The target is a GIY-YIG domain-containing protein from Acetobacterium, and the sequence used here may be a single domain of it.

Target sequence: MKKSEAKKEIIAAYKEKKSVGGVYIIRNITSGKIFIDTTPNMQGMINRFEFSQKTKTPFTIKFQNEWQNEKDDAFEIEILEELEMGVDQTKKSFKEDLETLKNLWEEKFSGNKFY

The starting design is a helical minibinder of 75 residues: SEAELARARRQMAELQRRAREIRFTPLQRHLLSAITDQAALIDGTERGSPRRRKRIRDLAQLVKMLRRSLGLPTN

Modelled complex:
Amino acid sequence: MKKSEAKKEIIAAYKEKKSVGGVYIIRNITSGKIFIDTTPNMQGMINRFEFSQKTKTPFTIKFQNEWQNEKDDAFEIEILEELEMGVDQTKKSFKEDLETLKNLWEEKFSGNKFY
Amino acid sequence: SEAELARARRQMAELQRRAREIRFTPLQRHLLSAITDQAALIDGTERGSPRRRKRIRDLAQLVKMLRRSLGLPTN
Repeated sequence: MKKSEAKKEIIAAYKEKKSVGGVYIIRNITSGKIFIDTTPNMQGMINRFEFSQKTKTPFTIKFQNEWQNEKDDAFEIEILEELEMGVDQTKKSFKEDLETLKNLWEEKFSGNKFY
Repeated sequence: SEAELARARRQMAELQRRAREIRFTPLQRHLLSAITDQAALIDGTERGSPRRRKRIRDLAQLVKMLRRSLGLPTN
């Protein structure tokens, strides 16, 4: 396979993955607190979380006290649900779908402590 | 509103009929199950309450999501 063709295939696969969003949860396993949110780009969110752990920078400002303290960085991430963006769907409409799924997941975790 | 709920339930019944006629994908079956569960949760809420209104809006949006996945009109 030529390098230029392999690069095009990698870029196409990456763009295809960028159309997949969803709902995810981050857990502080020490405190038991959780954070549930959406992303329009699940792979981008995962990459950002991994970078945050590697560099000890907070994934979100809500984690700042625990994440930047040297005591503990025991945050774990899990994908709750994936959703593919529709061919003719606007970004606004897709965000609304994701927020609806987030609402449902938040109800399922209503007994937990939230950030 | 209660009018939105009535419309969403009619659309839910249509989607249930379609699920007997064609094979839904796993996502589409998941959405239909979520729709059914959401409708049941609404029945347990007080009329006019903020929780009921929020659940009705979420139900309507779930119906819209499934219809879009099936290529049906979403207005």

The site on the target is mostly helical, with nonpolar L101 and L104 set among polar S93, T100 and N103 and acidic E96, D97 and E107. Strand residues E81 and L83 and loop residue Q89 complete it. All structures, gains, losses and ties described here are computed estimates, not measurements. Each candidate is compared with the parent sequence, the best design up to that point.

Were the binder to take on L27G in helix 2 and Q61Y in helix 3, the predicted result would be weaker binding. Glycine trades packing against the target's L83 for a backbone hydrogen bond to E82, while tyrosine keeps the T100 contact but drops the hydrogen bond to D97. The binder shifts, losing contacts with N103 and E107, and either mutation could be responsible.

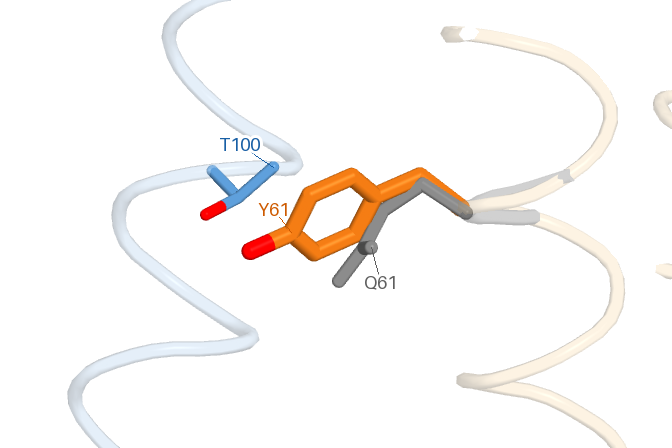
Q61Y beside target T100, with the old side chain gray, the new one orange and target residues blue, and the parent overlaid on the new pose. Each close-up shows one of several predicted models, with close polar atoms joined by dashes; some don't hold up in repeat predictions, and the text doesn't count them.

Following L27H and D58E, the modelled complex is less stable. Histidine only grazes the target's L83, where leucine packed. In helix 3, E58 retains the hydrogen bond to target N103 but brings its negative charge near E107. Lost packing and repulsion are both plausible causes.

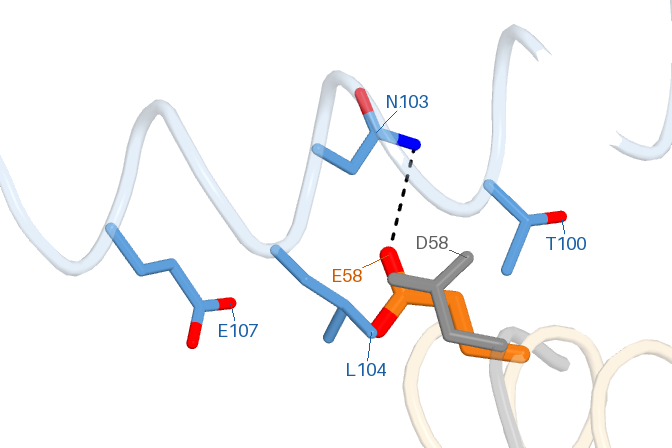
D58E with target T100, N103, L104 and E107.

Owing to L62T and R68E, both in helix 3, the complex is expected to weaken sharply. L62 rests against the target's T100 and L104, and R68 forms a hydrogen bond with S93 and a salt bridge with D97. Neither replacement holds a lasting contact, and the binder sits differently, probably because nonpolar bulk and a complementary charge disappear together.

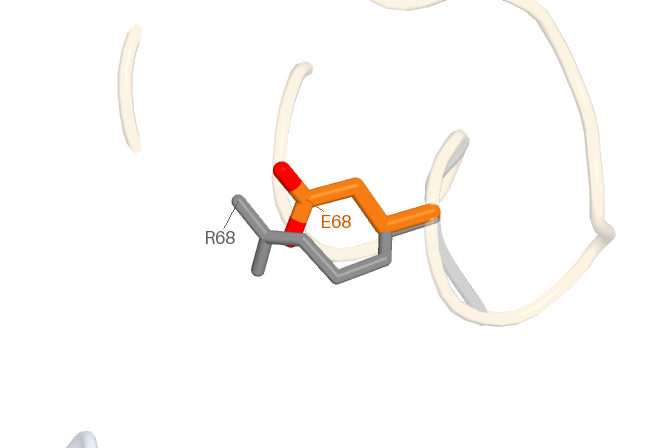
R68E, with the parent overlaid on the new pose.

Were the binder to adopt A34L and D58E, predicted binding would improve. In helix 2, alanine hardly reaches the target's L104, whereas leucine packs against it. E58 leaves target N103 for T100, with its charge near E107, and binder K54 also loses its packing on N103. The added nonpolar contact is a likely benefit, though neither mutation is tested alone. Both enter the parent sequence.

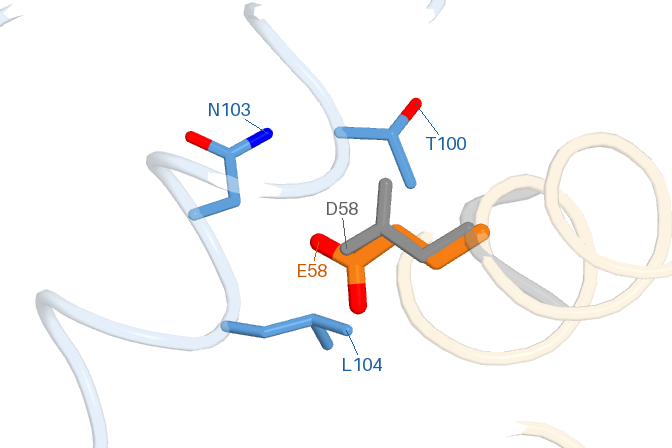
D58E with target T100, N103 and L104.

Following I35R in helix 2, the computed complex is far less stable. Isoleucine has no consistent target contact, while arginine pairs with the target's E81 and lies against L104. However, the binder moves, and its H30 and Q61 lose their hydrogen bonds to E81 and D97. The new salt bridge seems to come at the expense of the existing fit.

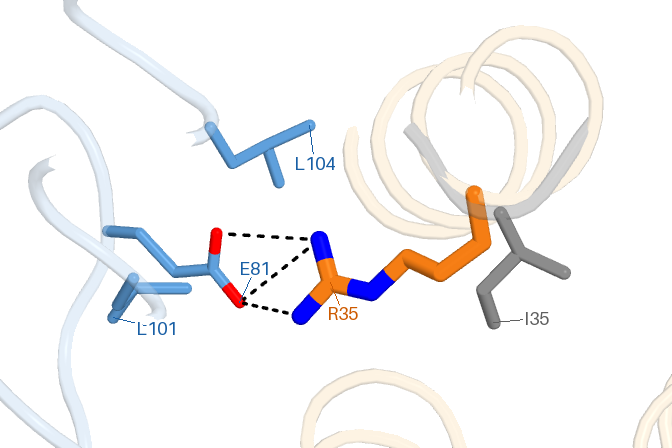
I35R with target E81, L101 and L104, the parent overlaid on the new pose.

With K54R in helix 3, the complex is predicted to hold about as well as before. Lysine skims the target's N103 and E107; arginine forms a salt bridge with E107, while binder M65 loses contact with L83. These changes may cancel, and the mutation is not kept.

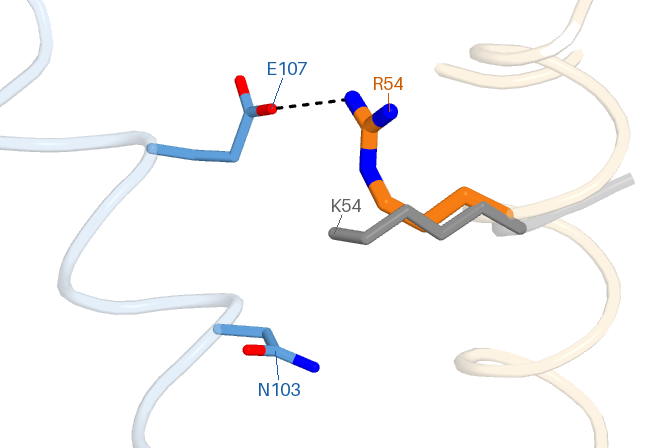
K54R with target N103 and E107.

Were the binder to take on R68L, the expected result would be a loss of binding strength. In the parent sequence, arginine leans on the target's Q89 as well as bonding to S93 and D97. Leucine keeps none of these contacts, and the binder docks differently. A shorter, uncharged side chain appears poorly suited to this polar end of the site.

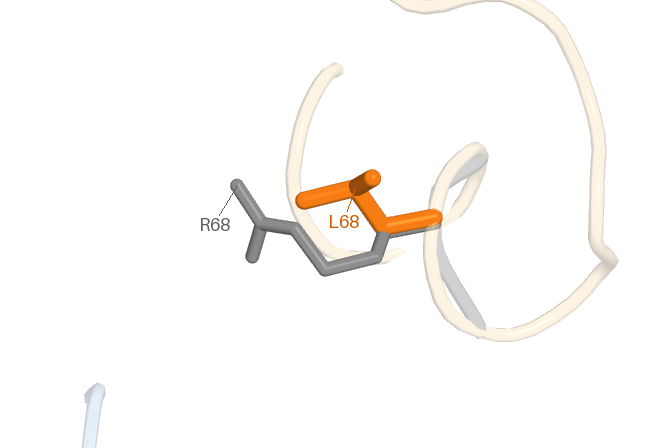
R68L, with the parent overlaid on the new pose.

Following L27A and R51K, the modelled complex is about equally stable. Alanine gives up the target's L83 and just brushes E82, while position 51 in helix 3 makes no lasting contact either way. Binder L34 comes off L104, but H30 gains packing on E81 and K54 a salt bridge to E107, perhaps in compensation. The parent sequence stands.

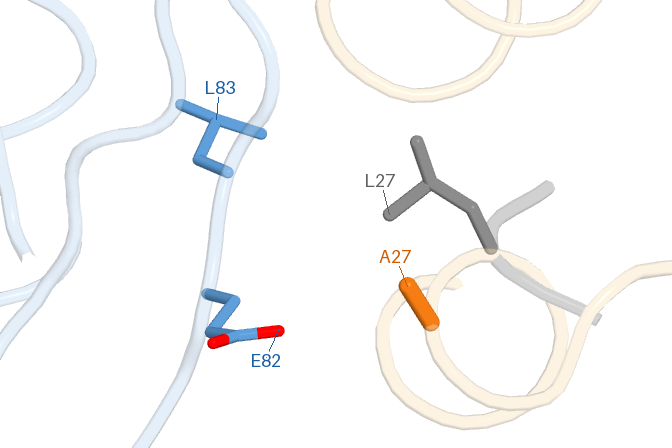
L27A with target E82 and L83.

Owing to L62Q, the complex is predicted to weaken greatly. This candidate cannot be placed reliably on the target, so its new contacts are unknown. Glutamine puts a polar amide where leucine meets the target's T100 and L104, which suggests that this spot needs a nonpolar side chain.

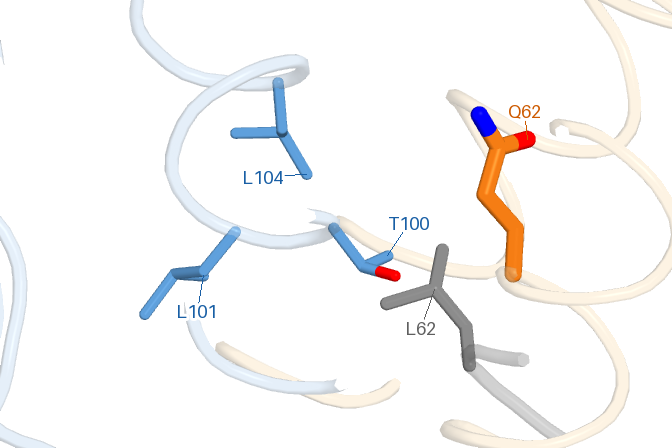
L62Q with target T100, L101 and L104.

Were the binder to carry K54R and L62Y, computed binding would fall steeply. Tyrosine still touches the target's T100 but loses L104, and this time R54 finds no stable partner. The binder is displaced, breaking the salt bridge from its R55 to target E107. Since K54R alone is roughly neutral, the likelier cause is an aromatic ring too bulky for leucine's place.

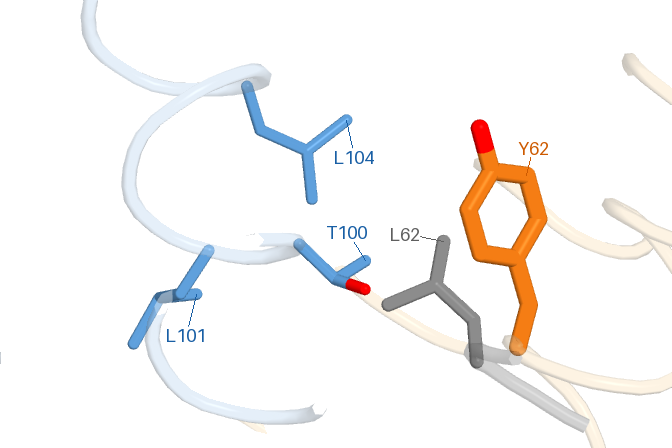
L62Y with target T100, L101 and L104.

Following R51Y, the predicted complex is less stable. Arginine has no persistent target contact, and tyrosine only just reaches the target's E107. Binder R55 gains packing against that glutamate, and binder E58 no longer sits close to it. These changes look harmless, so the contacts do not explain the loss.

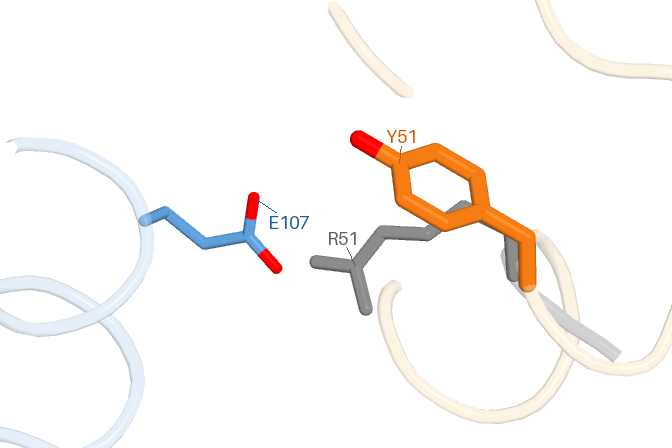
R51Y with target E107.

Owing to L62E, the modelled complex weakens severely. Leucine's packing against the target's T100 and L104 shrinks to a glancing touch on L104, and the binder takes up another position. Burying a carboxylate against this largely nonpolar patch is probably too costly.

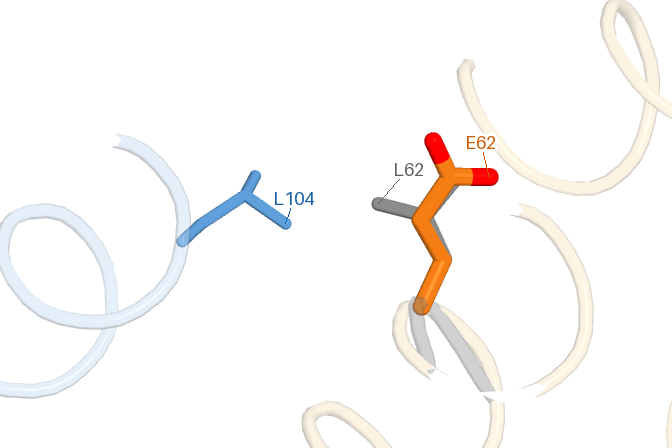
L62E with target L104, the parent overlaid on the new pose.

Were the binder to acquire E58R and R68W, expected binding would be much weaker. The mutations remove both the glutamate lying against the target's T100 and the arginine that engages Q89, S93 and D97. No trustworthy placement emerges to show what the replacements do. Losing the D97 salt bridge would fit the other results at position 68, but E58R may contribute too.

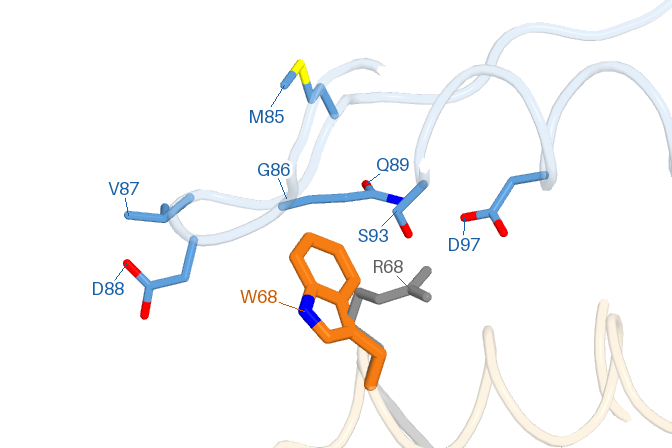
R68W with target M85, G86, V87, D88, Q89, S93 and D97, the candidate overlaid on the parent's pose.

Following Q61H, the computed complex is more stable. Histidine preserves glutamine's hydrogen bond to the target's D97 and its packing against T100, and adds contact with E96. Elsewhere, binder M65 lets go of target L83, and binder R68 of Q89 and S93. The compact ring seems to outweigh those losses by covering more of the target helix while still bonding to D97, a bond the earlier tyrosine lacks. Q61H joins the parent sequence.

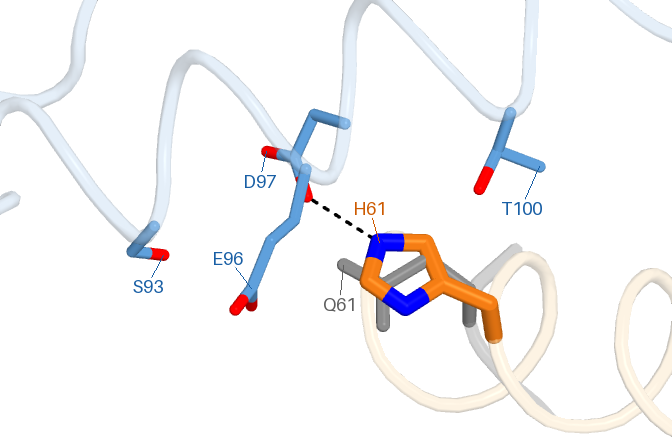
Q61H with target S93, E96, D97 and T100.

Owing to M65R in helix 3, the complex is predicted to weaken drastically. Methionine nestles against the target's D97 and L101. Arginine instead meets L104 and pairs with E107, further along the target helix, with the binder in a different arrangement. A charged group is probably a poor substitute beside L101, and the new salt bridge does not make up for it.

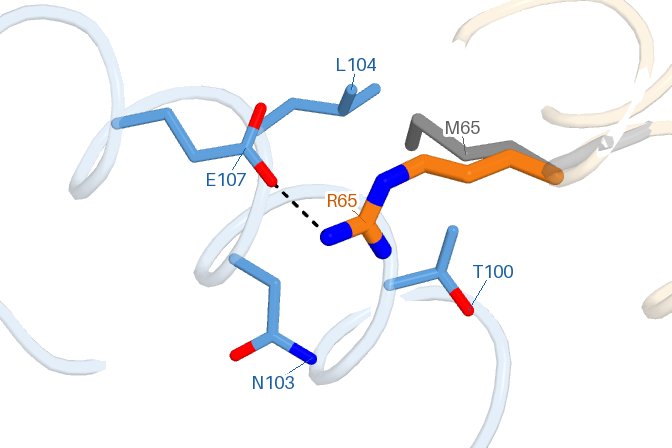
M65R with target T100, N103, L104 and E107, the parent overlaid on the new pose.

Were the binder to take on R68Q, modelled binding would decline. Arginine's remaining contact in this parent sequence is the salt bridge to the target's D97, and glutamine holds no regular contact at all. Polarity alone appears unable to replace arginine's charge and reach, and the mutation is dropped.

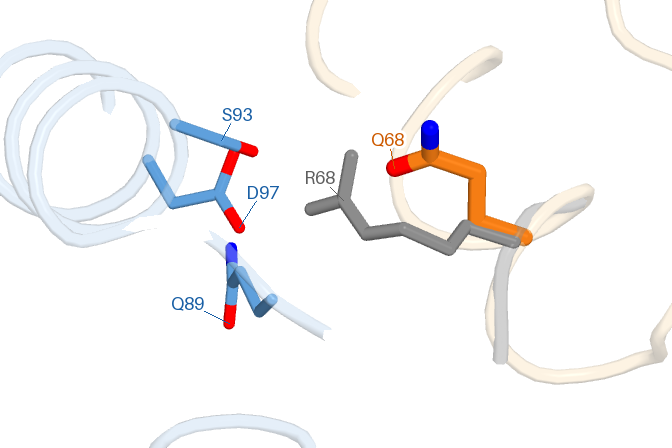
R68Q with target Q89, S93 and D97.

The best design overall carries A34L, D58E and Q61H. It is predicted to bind far better than the starting design, and its interface is modelled with confidence.

Final sequence: SEAELARARRQMAELQRRAREIRFTPLQRHLLSLITDQAALIDGTERGSPRRRKRIRELAHLVKMLRRSLGLPTN

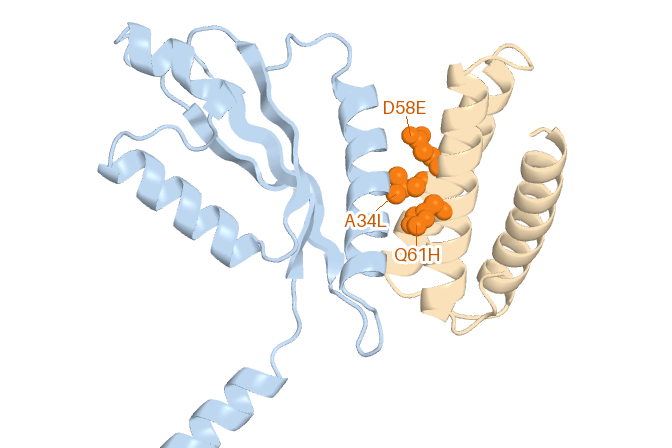
The final complex, with the target pale blue, the binder pale orange and the side chains from A34L, D58E and Q61H as orange spheres.

The predictions favor a binder that covers the target's T100, L101 and L104 with nonpolar, nonaromatic side chains. Leucine at binder position 62 is the clearest preference, since every candidate with threonine, glutamine, tyrosine or glutamate there fares far worse. Methionine at 65 covers L101. Leucine at 34 and glutamate at 58 both rest against L104 in the final model, though their benefit is seen only as a pair.

Around this core, the predictions favor two partners for the target's D97: histidine at 61, which both packs and hydrogen bonds, and arginine at 68, which supplies a salt bridge. Binder R55 pairs with target E107 and binder H30 bonds to target E81, but neither is varied. Binder L27 covers target L83, although a candidate with alanine there holds level, and position 54 accepts lysine or arginine. The changes to avoid are polarity or aromatic bulk at 62, removal of the positive charge at 68, and arginine at 35 or 65, where a new salt bridge comes with a displaced binder and much weaker predicted binding.